Reading the interface of a minibinder for a DUF2383 protein

The starting design is a 93-residue minibinder that lays two helices against a helical DUF2383 domain-containing protein from Methanosarcina.

Target: MTEDMDRIALEGQIKNIQTLIELDEEDIKGYTEDLATQNITEGPHYDETMEIIREKKIHLGELYKKLEILKDETLSSKERILRSLRVC

Starting binder: DLLDEDLELLLELLEELKEILRLMLDEWKDQFKFKKNLYERFRRYRKATGGDEDVEERIRLEEERLEKRYEEQYRDFKQMYQYVDDLIEELKQ

Co-folded model of the target and the binder:
Amino acid sequence: MTEDMDRIALEGQIKNIQTLIELDEEDIKGYTEDLATQNITEGPHYDETMEIIREKKIHLGELYKKLEILKDETLSSKERILRSLRVC
Amino acid sequence: DLLDEDLELLLELLEELKEILRLMLDEWKDQFKFKKNLYERFRRYRKATGGDEDVEERIRLEEERLEKRYEEQYRDFKQMYQYVDDLIEELKQ
Repeated sequence: MTEDMDRIALEGQIKNIQTLIELDEEDIKGYTEDLATQNITEGPHYDETMEIIREKKIHLGELYKKLEILKDETLSSKERILRSLRVC
Repeated sequence: DLLDEDLELLLELLEELKEILRLMLDEWKDQFKFKKNLYERFRRYRKATGGDEDVEERIRLEEERLEKRYEEQYRDFKQMYQYVDDLIEELKQ
């Protein structure tokens, strides 16, 4: 019984992290395409957009690490969740 | 009727799960705040520098999508948390 509940919680955490990854990936793609489409290669608009992209890429790296832990079959469901929560 | 030791172990496991669910809810809330802050900062900057209306509208739609996904997934975890809490209370009677 409790193992089934742990598994449901794990699946929920995986879904959460995957959603955050998808949003960051979609944002980075969209901002990159906006710059390319408008031929923006320098200036304050370019600088701020690239800064936001950089911040999203850093966060995306953290999310990939969380997801890797959540999918580690050598760990129990509880341990996967707890370790993922500690990734900064 | 199980031994008192079996009941204590079950309660301990459920309390641990309840705390894990609370930590997951806290993380989801923090992730939402972080993303919301990034969207708000970018939108404010674009508005101040004469940003393209099409880009500003897309950012707004992205914020709305984030809010909807946050609400849906928060509700799911909150319901599981409540179920576990109710079960703990029933077992203590």

The binder's first helix runs from the target's Lys78 and Leu85, past Leu20 and His59, to His45. Its second returns past the target's Tyr31, Asn16 and Met5. Structures and binding outcomes here are all computed predictions, not measurements. Each step alters the running best, initially the starting design. Substituted residues belong to the binder, and the partners they touch belong to the target.

Problem 1. Met24 rests against the target's Ala9, Gln13 and Ile81, while Arg41 pairs with Glu48 and Glu55. Is M24Y + R41E predicted to weaken or strengthen the association?

Solution. It weakens it greatly, leaving no reliable modelled placement. Tyrosine may crowd the site, and glutamate would face like charges, but their effects cannot be separated.

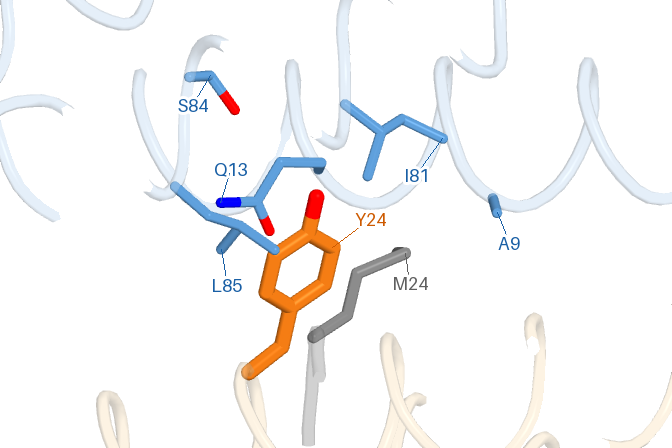
M24Y near the target's Ala9, Gln13 and Ile81, with the old side chain gray, the new one orange and target residues blue. Here and below, any dashes link polar atoms that lie close in one sampled model; only those that persist from model to model count as bonds in the text.

Problem 2. Glu16 pairs with the target's Lys78, Gln31 touches Leu20 and hydrogen-bonds to His59, and Val84 grazes Met5. Is E16N + Q31A + V84E expected to make the binder stickier?

Solution. No, far less sticky, with no dependable bound arrangement. Losing a salt bridge and a hydrogen bond together may be responsible.

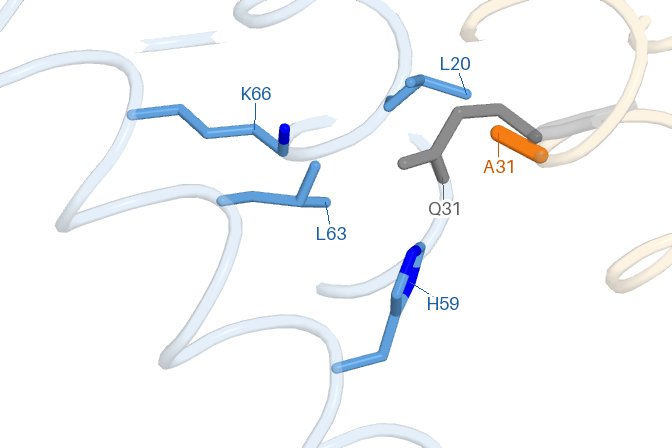
Q31A, laid onto the earlier design's pose, near the target's Leu20 and His59.

Problem 3. Leu23 leans on the target's Leu85. Is L23I a predicted gain or loss for binding?

Solution. Seemingly a large loss, and the binder's position becomes uncertain. Isoleucine branches nearer the backbone and favors helices less, though the contacts do not explain so steep a fall.

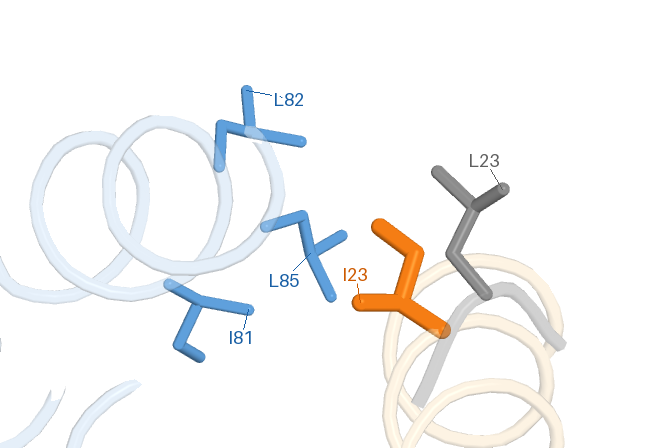
L23I beside the target's Ile81, Leu82 and Leu85.

Problem 4. Leu23 meets the target's Leu85, Phe34 lies against His59, and Gln73 hydrogen-bonds to Asn16. Is L23I + F34A + Q73R likely to strengthen predicted binding?

Solution. No, it probably weakens it. Ala34 loses hold of His59, while Arg73 bonds to Asn16 and the Gly12 backbone but approaches the positive Lys15. Ile23 still reaches Leu85, so isoleucine can fit, which cautions against overreading the previous step.

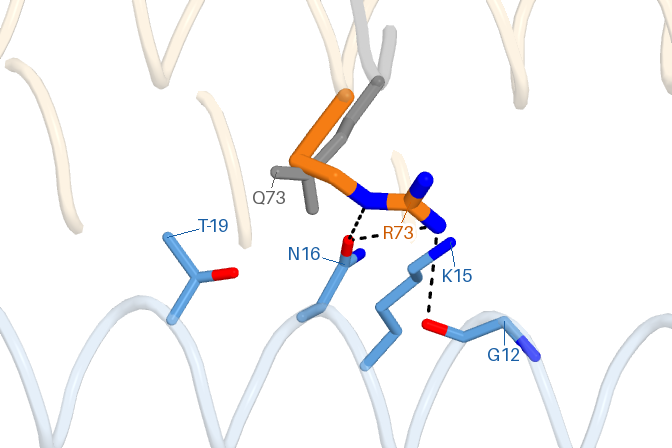
Q73R among the target's Gly12, Lys15 and Asn16.

Problem 5. Glu27 bonds to the target's Gln13, pairs with Lys66 and touches Leu85. Met80 covers Met5 and Ile8. Do the predictions argue for avoiding E27I + M80V?

Solution. Yes, predicted binding drops sharply, and no convincing complex emerges. Isoleucine cannot make glutamate's polar bonds, and valine has less reach than methionine; either could contribute.

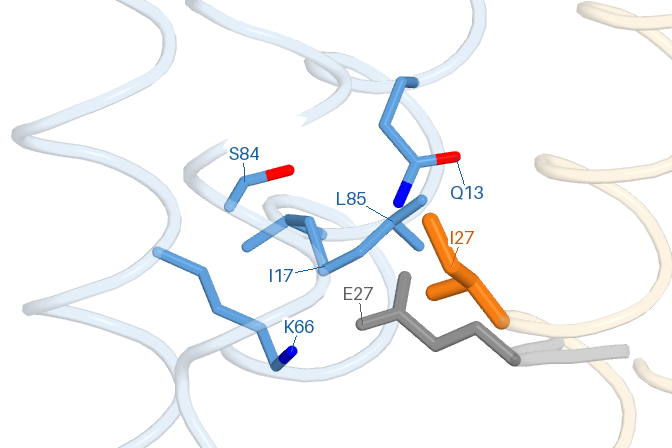
E27I near the target's Gln13, Lys66 and Leu85.

Problem 6. Gln31 touches the target's Leu20 and hydrogen-bonds to His59. Is Q31F predicted to weaken or strengthen the association?

Solution. It weakens it severely, and the binder cannot be placed with confidence. The ring probably adds too much bulk while giving up the hydrogen bond.

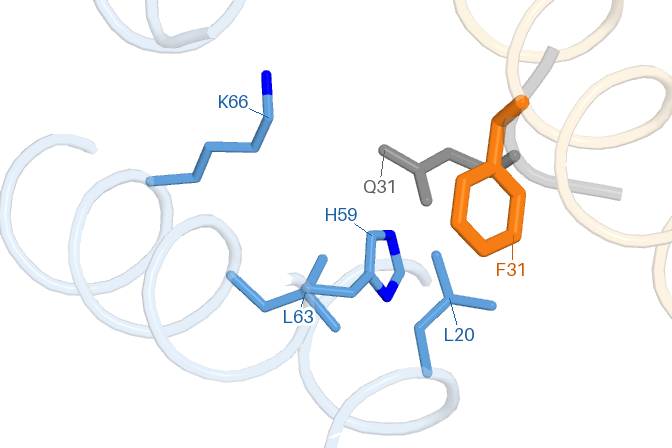
Q31F near the target's Leu20 and His59.

Problem 7. Phe42 nestles among the target's Tyr31, Thr49 and Ile52. Is F42Y expected to make the binder stickier?

Solution. Yes, stickier, and it becomes the running best. Tyr42 keeps those neighbors and hydrogen-bonds to Asp34. The hydroxyl probably suits the polar rim of this site without disturbing the ring's fit.

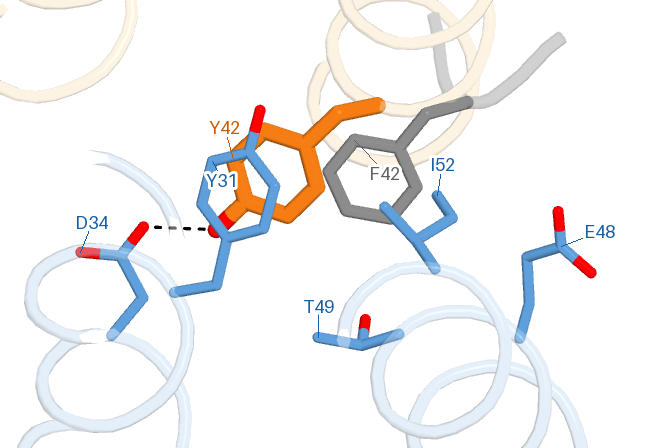
F42Y among the target's Tyr31, Asp34, Thr49 and Ile52.

Problem 8. Met24 touches the target's Ala9, Gln13 and Ile81. Arg46 now bonds to Gln38 and touches His45, and Met80 spans Met5, Ile8 and Ala9. Is M24I + R46L + M80I a predicted gain or loss?

Solution. Seemingly a gain, and all three substitutions are carried forward. Ile24 keeps Gln13 and Ile81, Leu46 keeps His45, and Ile80 keeps Ile8. Binder Tyr42 shifts its bond from Asp34 to Thr49. Less flexible side chains may settle more cheaply, but none can be credited alone.

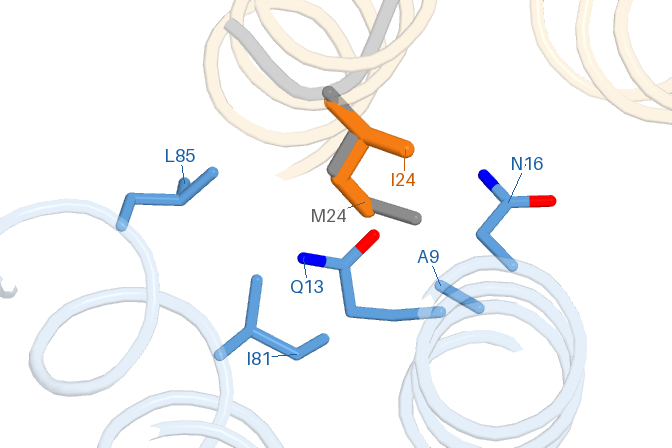
M24I near the target's Gln13 and Ile81.

Problem 9. Gln31 still meets the target's Leu20 and His59. Is Q31E likely to strengthen predicted binding?

Solution. No, it probably weakens it. Glu31 keeps both contacts, so the cost may lie in partly burying a charge beside leucine. Together with Q31F, this suggests a site that prefers a neutral, polar side chain.

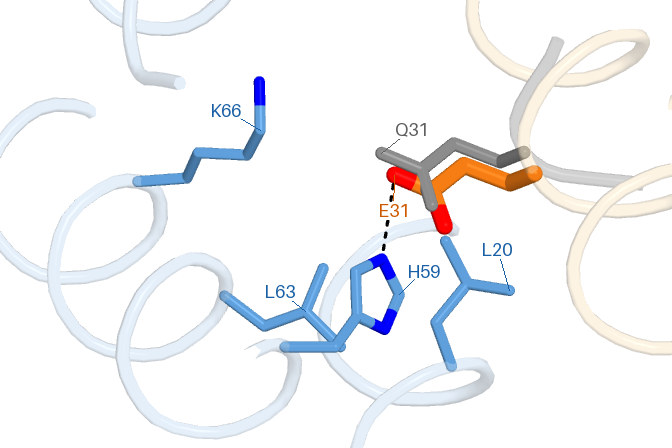
Q31E near the target's Leu20 and His59.

Problem 10. Tyr39 hydrogen-bonds to the target's Asp27. Tyr45 touches His45 and Glu48 and bonds to the backbone of Pro44 and His45. Do the predictions argue for avoiding Y39Q + Y45I?

Solution. Not necessarily; it is about neutral, and the running best stands. Gln39 only brushes Tyr31, while Ile45 stays against His45 and Glu48. New bonds elsewhere, including binder Thr49 to target His45, may offset the losses.

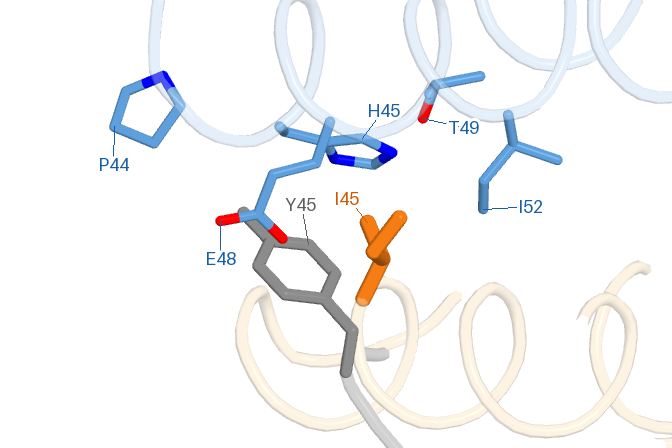
Y45I near the target's Pro44, His45 and Glu48.

Problem 11. Glu16 pairs with the target's Lys78, and Ile20 sits against Lys78, Ile81 and Leu82. Gln73 touches Lys15 and bonds to Asn16 and Thr19. Is E16R + I20T + Q73Y predicted to weaken or strengthen the association?

Solution. It weakens it greatly. Arg16 faces Lys78 with a like charge, Thr20 retains only Ile81, and Tyr73 merely skims Asn16. Repulsion, poorer packing and lost hydrogen bonds plausibly add up.

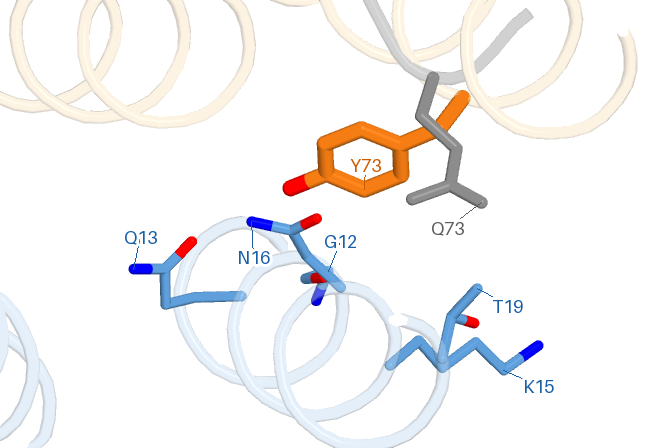
Q73Y near the target's Lys15, Asn16 and Thr19.

Problem 12. Ile59 grazes the target's Tyr31, Gln73 meets Lys15, Asn16 and Thr19, and Phe77 covers Ala9 and Gly12. Is I59R + Q73Y + F77T expected to make the binder stickier?

Solution. No, much less sticky. Arg59 pairs with Asp27, but binder Tyr39 loses that partner. Tyr73 touches Gly12 and Asn16 and bonds to Gln13, while Thr77 makes no lasting contact. The flat alanine and glycine patch probably needs a large side chain to cover it.

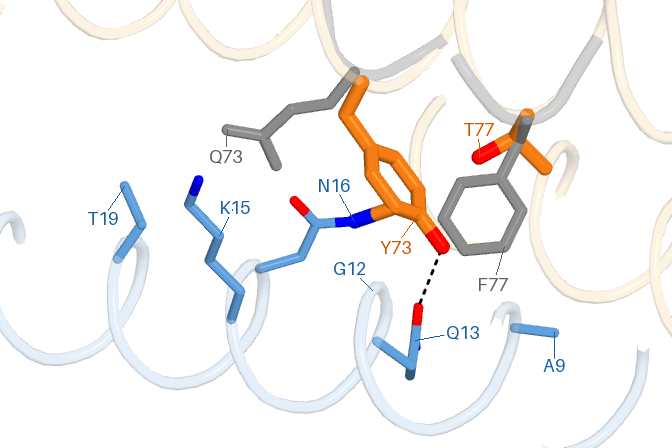
Q73Y + F77T near the target's Ala9, Gly12, Gln13 and Asn16.

Problem 13. Tyr39 hydrogen-bonds to the target's Asp27, and Leu87 touches Met1. Is Y39F + L87M a predicted gain or loss?

Solution. Seemingly a loss. Phe39 stays against Asp27 without bonding to it, and Met87 meets Met5 instead of Met1. A nonpolar ring beside a carboxylate may be the trouble, since step 10 gives up the same bond without net cost.

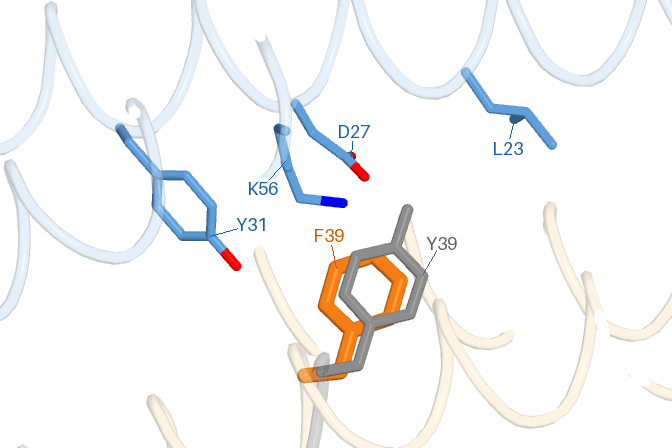
Y39F beside the target's Asp27.

Problem 14. Glu27 engages the target's Gln13, Lys66 and Leu85. Leu38 lies against Ile52, Glu55 and Lys56, and Arg65 pairs with Glu26. Is E27N + L38I + R65K likely to strengthen predicted binding?

Solution. No, it is probably neutral, and is not kept. Asn27 retains only Leu85, Ile38 keeps Ile52 and Lys56, and Lys65 preserves the salt bridge while touching Leu23. Glu27's polar bonds thus appear dispensable in this combination.

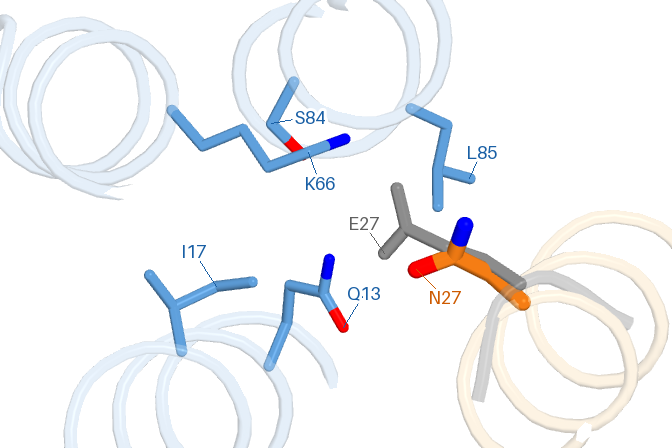
E27N near the target's Gln13, Lys66 and Leu85.

Problem 15. Leu21 just reaches the target's Ala9, Ile24 touches Gln13 and Ile81, and Leu38 meets Ile52, Glu55 and Lys56. Do the predictions argue for avoiding L21K + I24H + L38I?

Solution. Yes, predicted binding falls steeply, with no trustworthy placement. L38I is tolerated in step 14, so suspicion falls on the charged Lys21 or the polar ring of His24 in a largely nonpolar area.

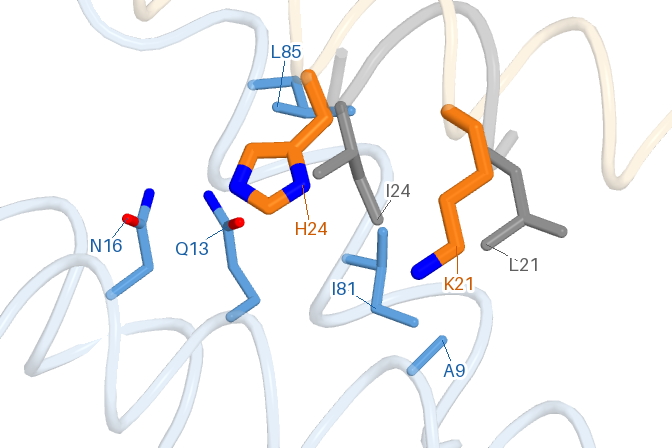
I24H + L21K near the target's Ala9, Gln13 and Ile81.

Problem 16. Phe34 lies against the target's His59, and Ile80 touches Ile8. Is F34R + I80L predicted to weaken or strengthen the association?

Solution. It strengthens it, and both substitutions are kept. Arg34 stays against His59 and adds a salt bridge to Glu62, while Leu80 reaches Ala9 as well as Ile8. Either may account for the gain.

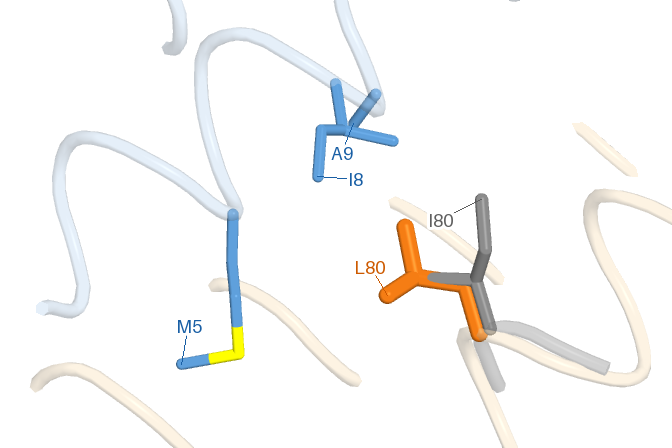
I80L near the target's Ile8 and Ala9.

The best design overall is the starting binder with M24I + F34R + F42Y + R46L + M80L. It has a confidently modelled interface and is predicted to bind far better than the start.

Final binder: DLLDEDLELLLELLEELKEILRLILDEWKDQFKRKKNLYERYRRYLKATGGDEDVEERIRLEEERLEKRYEEQYRDFKQLYQYVDDLIEELKQ

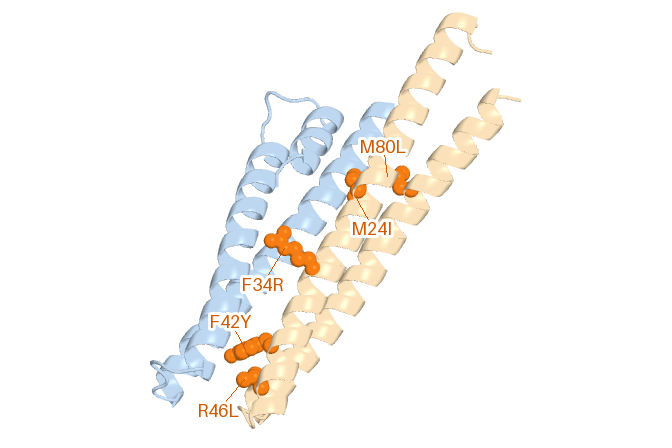
The final complex, with the target pale blue, the binder pale orange and side chains that differ from the start as orange spheres.

The predictions favor aliphatic side chains at binder positions 20, 23 and 24, against the target's Ile81, Leu82 and Leu85, and at 80, against Ile8 and Ala9. They favor phenylalanine at 77 over Gly12, and tyrosine at 42, where the ring meets Tyr31 and Ile52 and the hydroxyl finds a polar partner. Neutral glutamine suits 31, beside His59, and apparently 73, beside Asn16. Favored charges complement the target: binder Glu16 opposite Lys78, Arg34 opposite Glu62, and Arg41 opposite Glu48 and Glu55.

They disfavor phenylalanine or glutamate at 31 and isoleucine at 23. Less certainly, because these substitutions come only in combinations, they disfavor rings at 24 or 73, phenylalanine at 39, small side chains at 20, 34 or 77, and charge reversals at 16 or 41.